# Side-chain changes in a minibinder against β-phosphoglucomutase

The target was bacterial β-phosphoglucomutase.

Target sequence: MPSDLPRPTQLGLKAIVYDLDGVVTRTADLHAAAWKDLFDAYLKDRAARTGEPFQPFDIATDYMTYVDGKPRYDGVRSFLESRGIALPFGAPGDGPEQETVCGLGNRKNALFRKVVEENGVTVFPGARRFIEDTRAAGIRAALCSSSKNARLILEQAGMLDLFDYIMDGIVAAEMELPGKPKPDTFIEAARQVDATPADSAIVEDATVGVEAGRAGGFALTIGIDRGAGADILREHGADVVVSDLGDFERV

Starting binder sequence: SRSLAEEAGEALEDFEEHPELRRLIISPFFGLAQRKRDGASRREAREFVAAFAREFRREFRRAARRSPDLSEASLDRIIDIFERHAA

Folding the sequences together gives this model.
Amino acid sequence: MPSDLPRPTQLGLKAIVYDLDGVVTRTADLHAAAWKDLFDAYLKDRAARTGEPFQPFDIATDYMTYVDGKPRYDGVRSFLESRGIALPFGAPGDGPEQETVCGLGNRKNALFRKVVEENGVTVFPGARRFIEDTRAAGIRAALCSSSKNARLILEQAGMLDLFDYIMDGIVAAEMELPGKPKPDTFIEAARQVDATPADSAIVEDATVGVEAGRAGGFALTIGIDRGAGADILREHGADVVVSDLGDFERV
Amino acid sequence: SRSLAEEAGEALEDFEEHPELRRLIISPFFGLAQRKRDGASRREAREFVAAFAREFRREFRRAARRSPDLSEASLDRIIDIFERHAA
């Protein structure tokens, strides 16, 4: 198939705002695995205490339905509610062994960080090349991730200095910005690199992310199909869908 | 012969001071290019361009009432580019 997509560098774009997981790094599966490790351990312990059968956490259903795309503590609460489990919310400073929403969330975070620090992260080679080439052409790069671990992931990937600005879950919370599918974090990331939505593109692999691009009035929303489906991403706001940023053979 | 991207990129210069109109051009650019790459028929490409043209004419003329620097020649040029590449 000829790669005859328009070149982003010829369209007057001033910035591109990238999602992290599933766009730049192959880390979506690491998050899902960390959630499964957390919940399976918790549910097994609870089953031993209550005498109820152990019902494992399922990535294809439980993760996708109740956890994926949510802030960490909201994901904990959402899933536990689906199993009829009510825990006190606790406080963000709770130890990871405390049986609170925050304690379990902090436990998931510790598991995820250990995996990343010990094993590193896989970078999509086409994404690295695309970012490097568009930056060399004068287009600024910003990151927009709901994860509070975005800087750790970028450090482990050797990509931290490729982004002129990082909007992560920590910054979004400090600025009290609502998350995807609302566009606010993408708009702010563009603003921080001296661009507007009308002069910027976004890159996303999730439906909530491409919805944020449409809602924000971005000049271009690039969907990356990592399994969501090209038609679904277009329906939710993607202007173009590729399987990898390397599909733009020239930028 | 010149590509859609080359012609539209040059035509976007007419809208340098009008980012909301530029935005309305960039997205269908990629949409048309991808539809053709994915094997869309000439009829499907022309229908896509016709829908774009209706929306862009409306928005262009709304903006032009407030902005005397916008000319019908710029509108005609953008529409012509898309129509030629859908043919």

Every structure and outcome described here was computed, and nothing about binding was measured.

## Glu6→Asp

The first candidate, Glu6→Asp, was predicted to bind about as well as the starting design. In the binder's first helix, Glu6 had no steady partner, and the shorter aspartate only grazed target Gln10. Binder Phe29 meanwhile lost its contact with target Leu11. The starting sequence remained the working design.

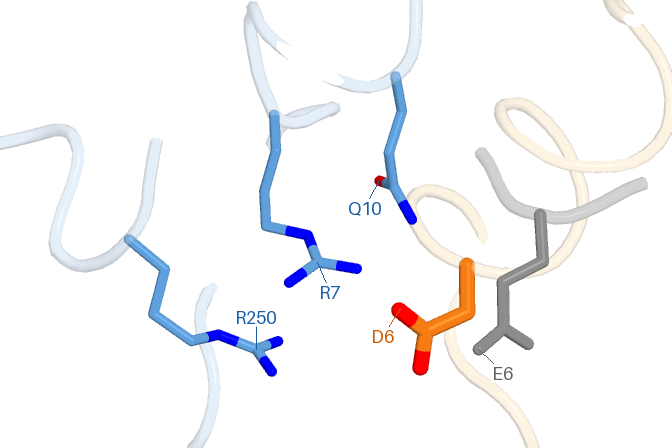
Glu6→Asp near target Arg7, Gln10 and Arg250, with the old side chain in gray, the new one in orange and target residues in blue. These views use one predicted model apiece and draw its polar contacts as dashes; the description keeps to bonds found in a majority of the models.

## Glu20→Lys

Glu20→Lys was expected to hurt binding and was dropped. The glutamate, in the second helix, had only brushed target Ala198, yet with lysine the binder could not be placed reliably. So light a contact did not explain the loss, although the reversal of charge may have mattered.

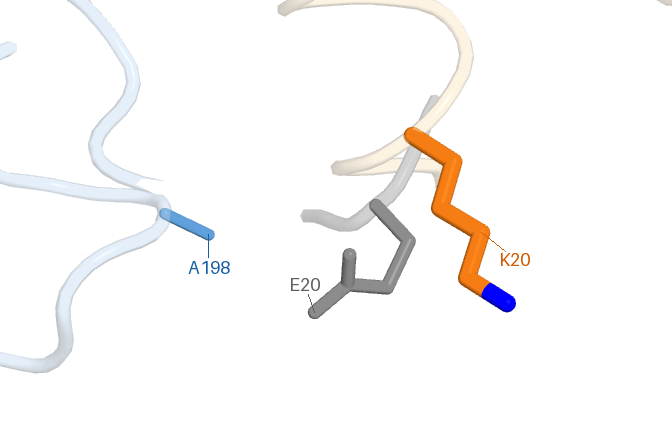
Glu20→Lys beside target Ala198.

## Ser27→Ala and Phe30→Leu

With Ser27→Ala and Phe30→Leu together, the candidate was predicted to bind far more weakly and was set aside. On the second helix, binder Ser27 had hydrogen-bonded to target Asp239, while Phe30 had nestled among target Pro6, Leu11, Leu220, Val240 and Phe248. No dependable complex emerged afterward. Alanine lacks the hydroxyl and leucine offers less surface than an aromatic ring, so either loss could have been responsible.

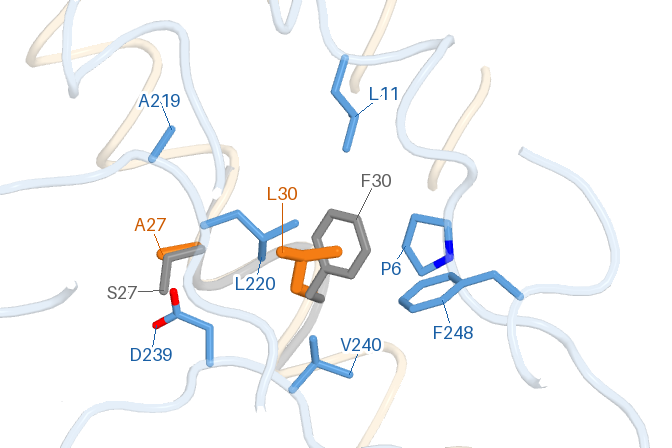
Ser27→Ala and Phe30→Leu laid onto the earlier pose, near target Pro6, Leu11, Leu220 and Asp239.

## Phe30→Glu

Phe30→Glu was expected to hurt greatly and was not kept. It put a carboxylate where the ring had met the target's nonpolar patch, and the binder no longer had a convincing position. Burying a charge without a partner is costly, which suggested that this site favored a hydrophobic side chain.

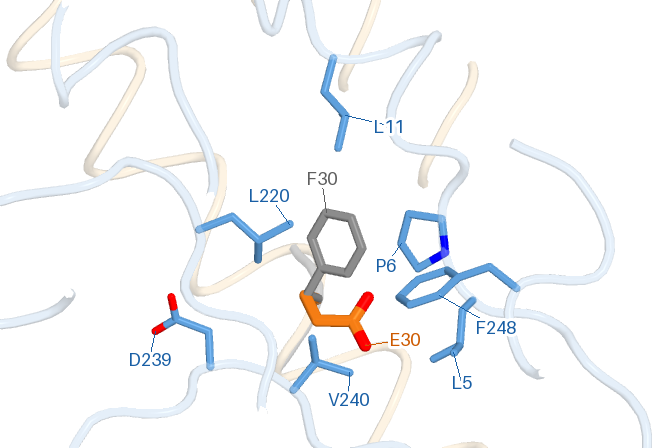
Phe30→Glu overlaid on the earlier pose, among target Pro6, Leu11, Leu220, Val240 and Phe248.

## Gly31→Ser

The Gly31→Ser candidate was predicted to bind more tightly and became the working design. Glycine, in the second helix, had scarcely reached target Asp239, whereas serine hydrogen-bonded to that residue's backbone, a plausible source of the gain. Binder Ala5 and Glu6 also settled against target Gln10, and binder Gln34 against target Val241. In exchange, binder Ala5 left target Pro6, and binder Phe30 left target Val240.

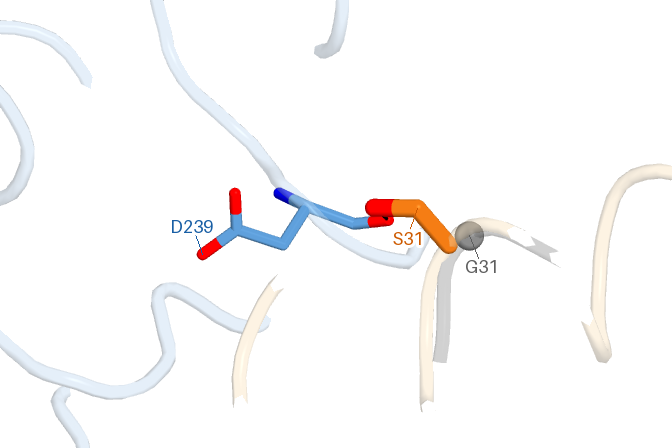
Gly31→Ser next to target Asp239.

## Pro19→Arg and Ala64→Ser

Pairing Pro19→Arg with Ala64→Ser was expected to hurt, and neither was carried forward. Binder Pro19 had lightly touched target Ala198, and the arginine formed a salt bridge with target Asp199. Position 64, in the binder's third helix, had no lasting contact in either form. Binder Ala5 and Glu6 lost their hold on target Gln10, which may have offset the bridge, but other contacts were gained and the cause remained unclear.

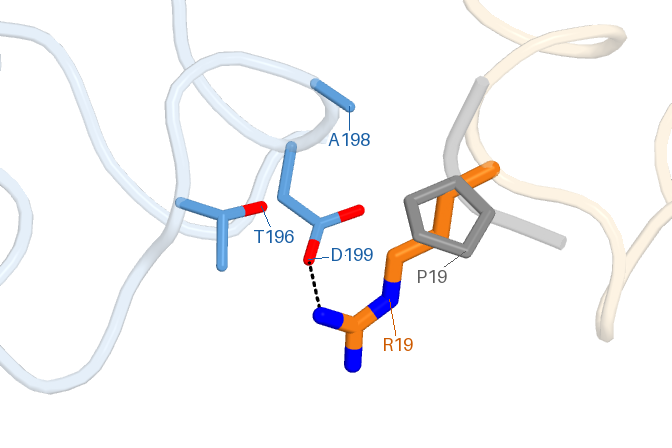
Pro19→Arg near target Thr196, Ala198 and Asp199.

## Pro28→Arg

Pro28→Arg was expected to help and joined the working design. The contacts did not account for this: neither residue steadily touched the target, and binder Ser27 lost its hydrogen bond to target Asp239. Proline lacks the backbone amide hydrogen that a regular helix needs, so replacing it may have steadied the second helix.

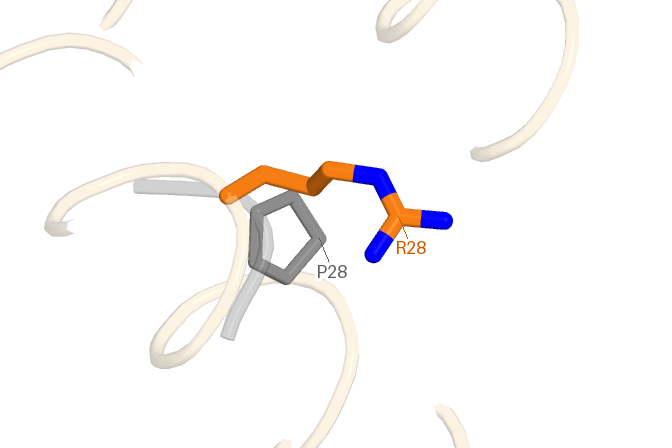
Pro28→Arg, with no target residue near enough to be drawn.

## Glu6→Asp

Made in a binder that now carried Ser31 and Arg28, Glu6→Asp was predicted to tighten binding and was retained. Where glutamate had only skimmed target Gln10, aspartate hydrogen-bonded to it. The backbones of binder Ser27 and target Ala219 also formed a hydrogen bond. The same change had earlier been neutral, so the intervening changes had probably positioned the shorter side chain better.

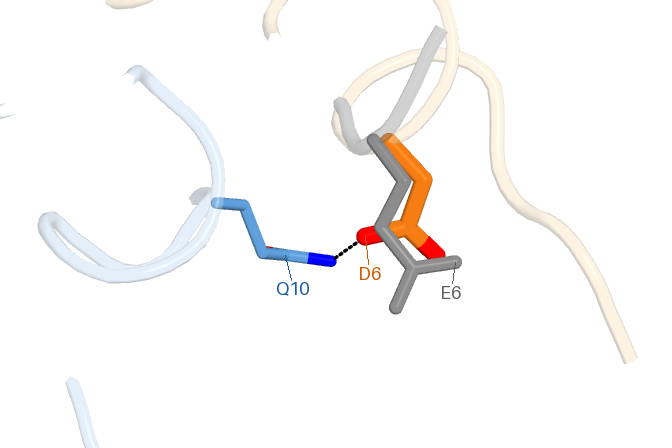
Glu6→Asp beside target Gln10.

## Gln34→Glu

For Gln34→Glu, the prediction was weaker binding, and glutamine stayed. On the second helix, it had hydrogen-bonded to target Arg234 and the backbone of target Val241 while resting against target Val240. Glutamate kept these partners and made the Arg234 contact a salt bridge, and binder Arg37 gained a hydrogen bond to the Val241 backbone. These apparently favorable contacts left the outcome unexplained.

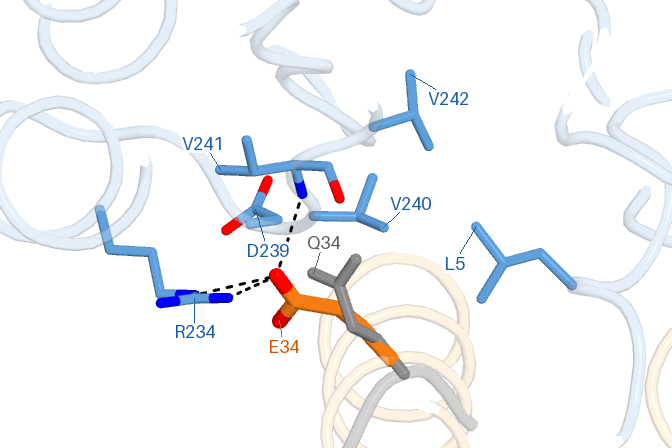
Gln34→Glu with target Arg234, Val240 and Val241.

## Lys36→Thr

Lys36→Thr was expected to make little difference and was not adopted. Neither side chain at this second-helix position engaged the target consistently. Neighboring binder Arg37 picked up a contact with target Ser3, to no evident benefit.

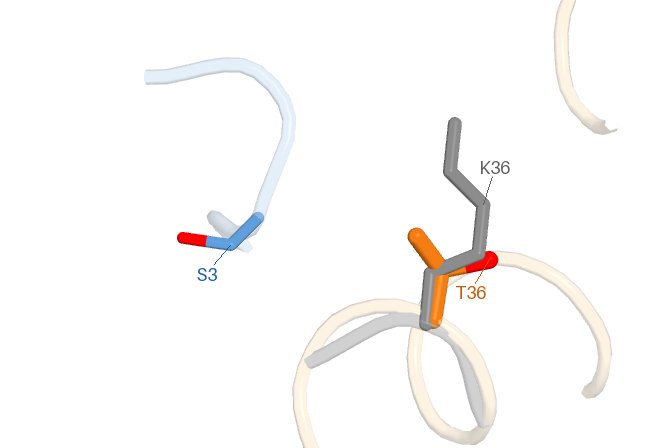
Lys36→Thr near target Ser3.

## Arg37→Ile

Arg37→Ile left predicted binding essentially unchanged, so the working design kept arginine. That residue had lain against target Leu5, and isoleucine met both Leu5 and target Asp4. A hydrocarbon surface, which either side chain can supply, seemed sufficient here.

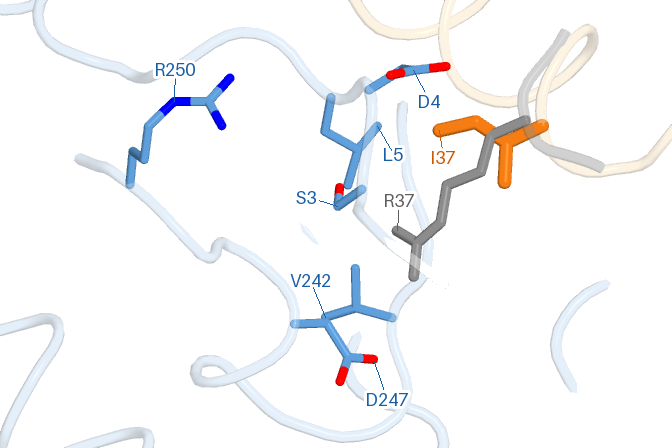
Arg37→Ile alongside target Ser3, Asp4 and Leu5.

## Gln34→Asp and Ala64→Ser

The candidate combining Gln34→Asp and Ala64→Ser was predicted to bind more tightly, and both changes were kept. Aspartate replaced the hydrogen bond to target Arg234 with a salt bridge and preserved the contacts with target Val240 and Val241. Binder Ala5 regained target Pro6, binder Ser27 traded packing for a hydrogen bond at target Asp239, and binder Arg37 bonded to the target's Val241 backbone.

Glutamate had made the same bridge and fared worse, so charge alone was no explanation, though the shorter acid may have fitted better. Binder position 64 still had no steady contact, but an indirect contribution from serine could not be excluded.

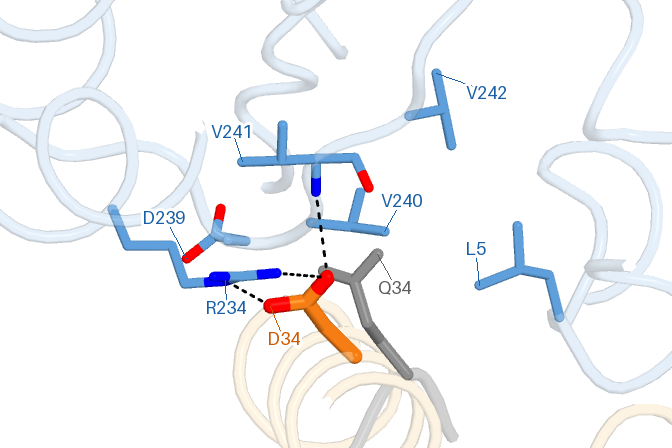
Gln34→Asp with target Arg234, Val240 and Val241.

## Arg23→Tyr and Ile26→Phe

Together, Arg23→Tyr and Ile26→Phe were expected to hurt severely and were discarded. In the second helix, binder Arg23 had stretched across target Gly217, Phe218 and Ala219, while binder Ile26 had fitted against target Leu13 and Ala219. With both replaced, no trustworthy arrangement was found. The rigid rings may have crowded this surface, but their separate effects were unknown.

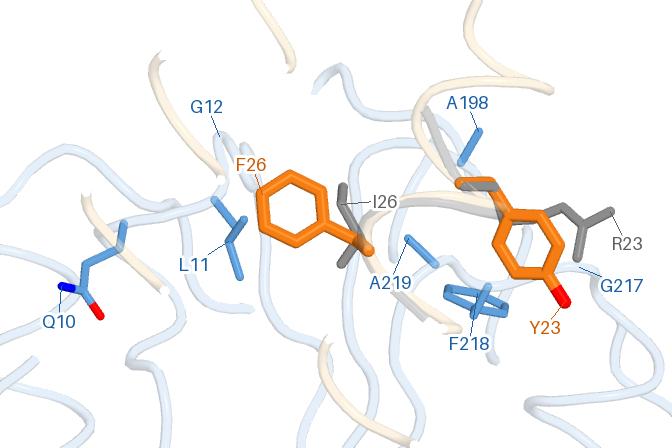
Arg23→Tyr and Ile26→Phe superimposed on the earlier pose, near target Leu11, Gly217, Phe218 and Ala219.

## Gly9→Leu

Gly9→Leu gave a candidate predicted to bind much more weakly, and glycine was retained. In the first helix, it had sat just within reach of target Gln10 and Leu11. Leucine pressed against Leu11, but binder Ser3 and Asp6 lost their hydrogen bonds to target Gln10, and binder Ala5 parted from target Pro6. The added bulk probably held the helix away from the target.

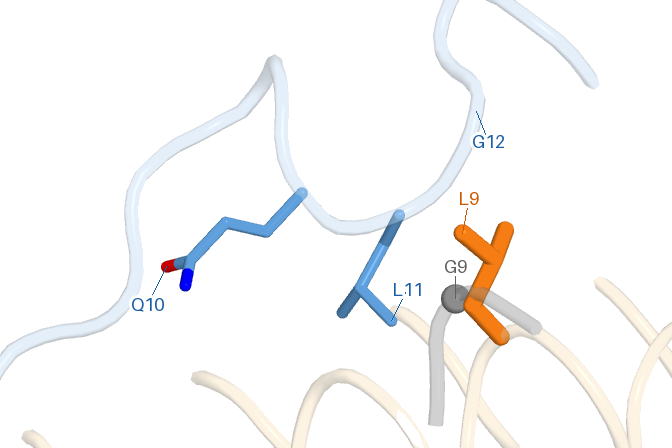
Gly9→Leu opposite target Gln10, Leu11 and Gly12.

## Ala5→Tyr

Ala5→Tyr was expected to hurt substantially and was rejected. Alanine had tucked against target Pro6 and Gln10. Tyrosine kept Pro6 and reached target Asp4, hydrogen-bonding to its backbone, but gave up Gln10. Binder Ser3 also lost its bond to Gln10, and binder Ile26 lost target Leu13. The large ring seemed to gain its contacts by disturbing the wider fit.

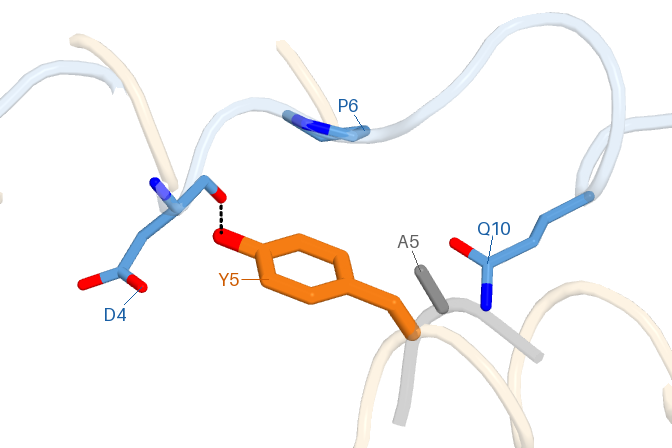
Ala5→Tyr near target Asp4, Pro6 and Gln10.

## Ala5→Pro

With Ala5→Pro, far weaker binding was predicted, and alanine stayed. Its fit against target Pro6 and Gln10 gave way to a complex too uncertain to interpret. Proline is compact but constrains the backbone and may have distorted the first helix. Taken with tyrosine, it suggested a preference for a small residue suited to a helix.

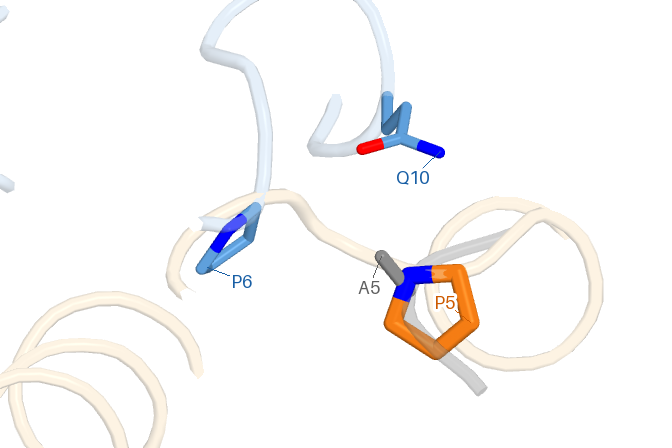
Ala5→Pro placed on the earlier pose, beside target Pro6 and Gln10.

## Asp34→Arg

Asp34→Arg was expected to hurt greatly and was not taken up. Aspartate had paired with target Arg234 and contacted target Val240 and Val241, whereas the arginine candidate could not be positioned with any certainty. A long, positive side chain facing another arginine probably brought both repulsion and crowding.

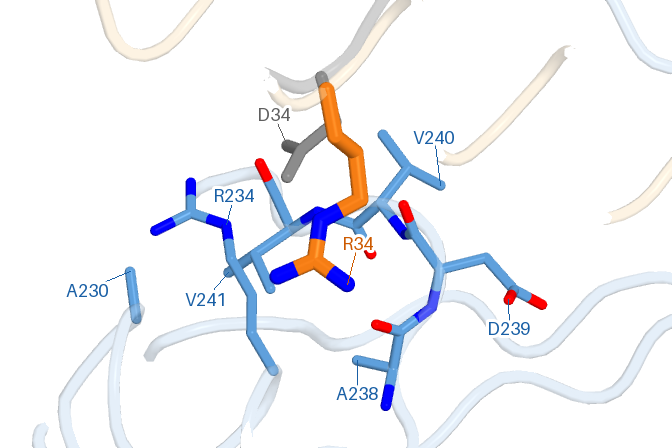
Asp34→Arg laid onto the earlier pose, near target Arg234, Asp239, Val240 and Val241.

## The final design and what the target favored

The best design overall carried Glu6→Asp, Pro28→Arg, Gly31→Ser, Gln34→Asp and Ala64→Ser. It was predicted to bind far more tightly than the starting design, with a confidently modelled interface.

Final binder sequence: SRSLADEAGEALEDFEEHPELRRLIISRFFSLADRKRDGASRREAREFVAAFAREFRREFRRASRRSPDLSEASLDRIIDIFERHAA

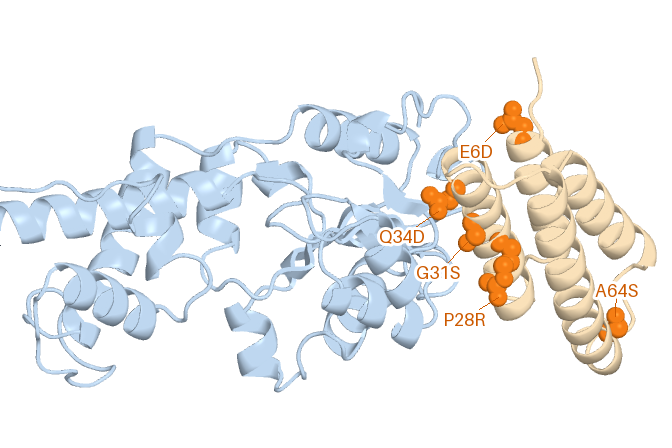
The whole final complex, with the target in pale blue, the binder in pale orange and side chains that differ from the start as orange spheres.

The predictions favored a hydrophobic center on the binder's second helix. Phe30 lay against target Pro6, Arg7, Pro8, Leu11 and Leu220, flanked by binder Ile26, Phe29 and Ala33, while binder Arg23 covered the target loop from Gly217 to Ala219. Beside this center they favored short polar side chains: serines at binder positions 27 and 31 to hydrogen-bond with target Asp239, and aspartate at 34, tested only alongside Ser64, to face target Arg234. Arginine was preferred to proline at binder position 28, while 36 and 37 each tolerated the replacement tried.

On the first helix, the predictions favored a close approach, with alanine at 5, glycine at 9 and an aspartate at 6 bonded to target Gln10. They argued against bulk at binder positions 5 or 9, proline at 5, lysine at 20, a buried acid at 30, and glutamate or arginine at 34. They also disfavored paired aromatic replacements at 23 and 26, and the joint removal of the Ser27 hydroxyl and the Phe30 ring.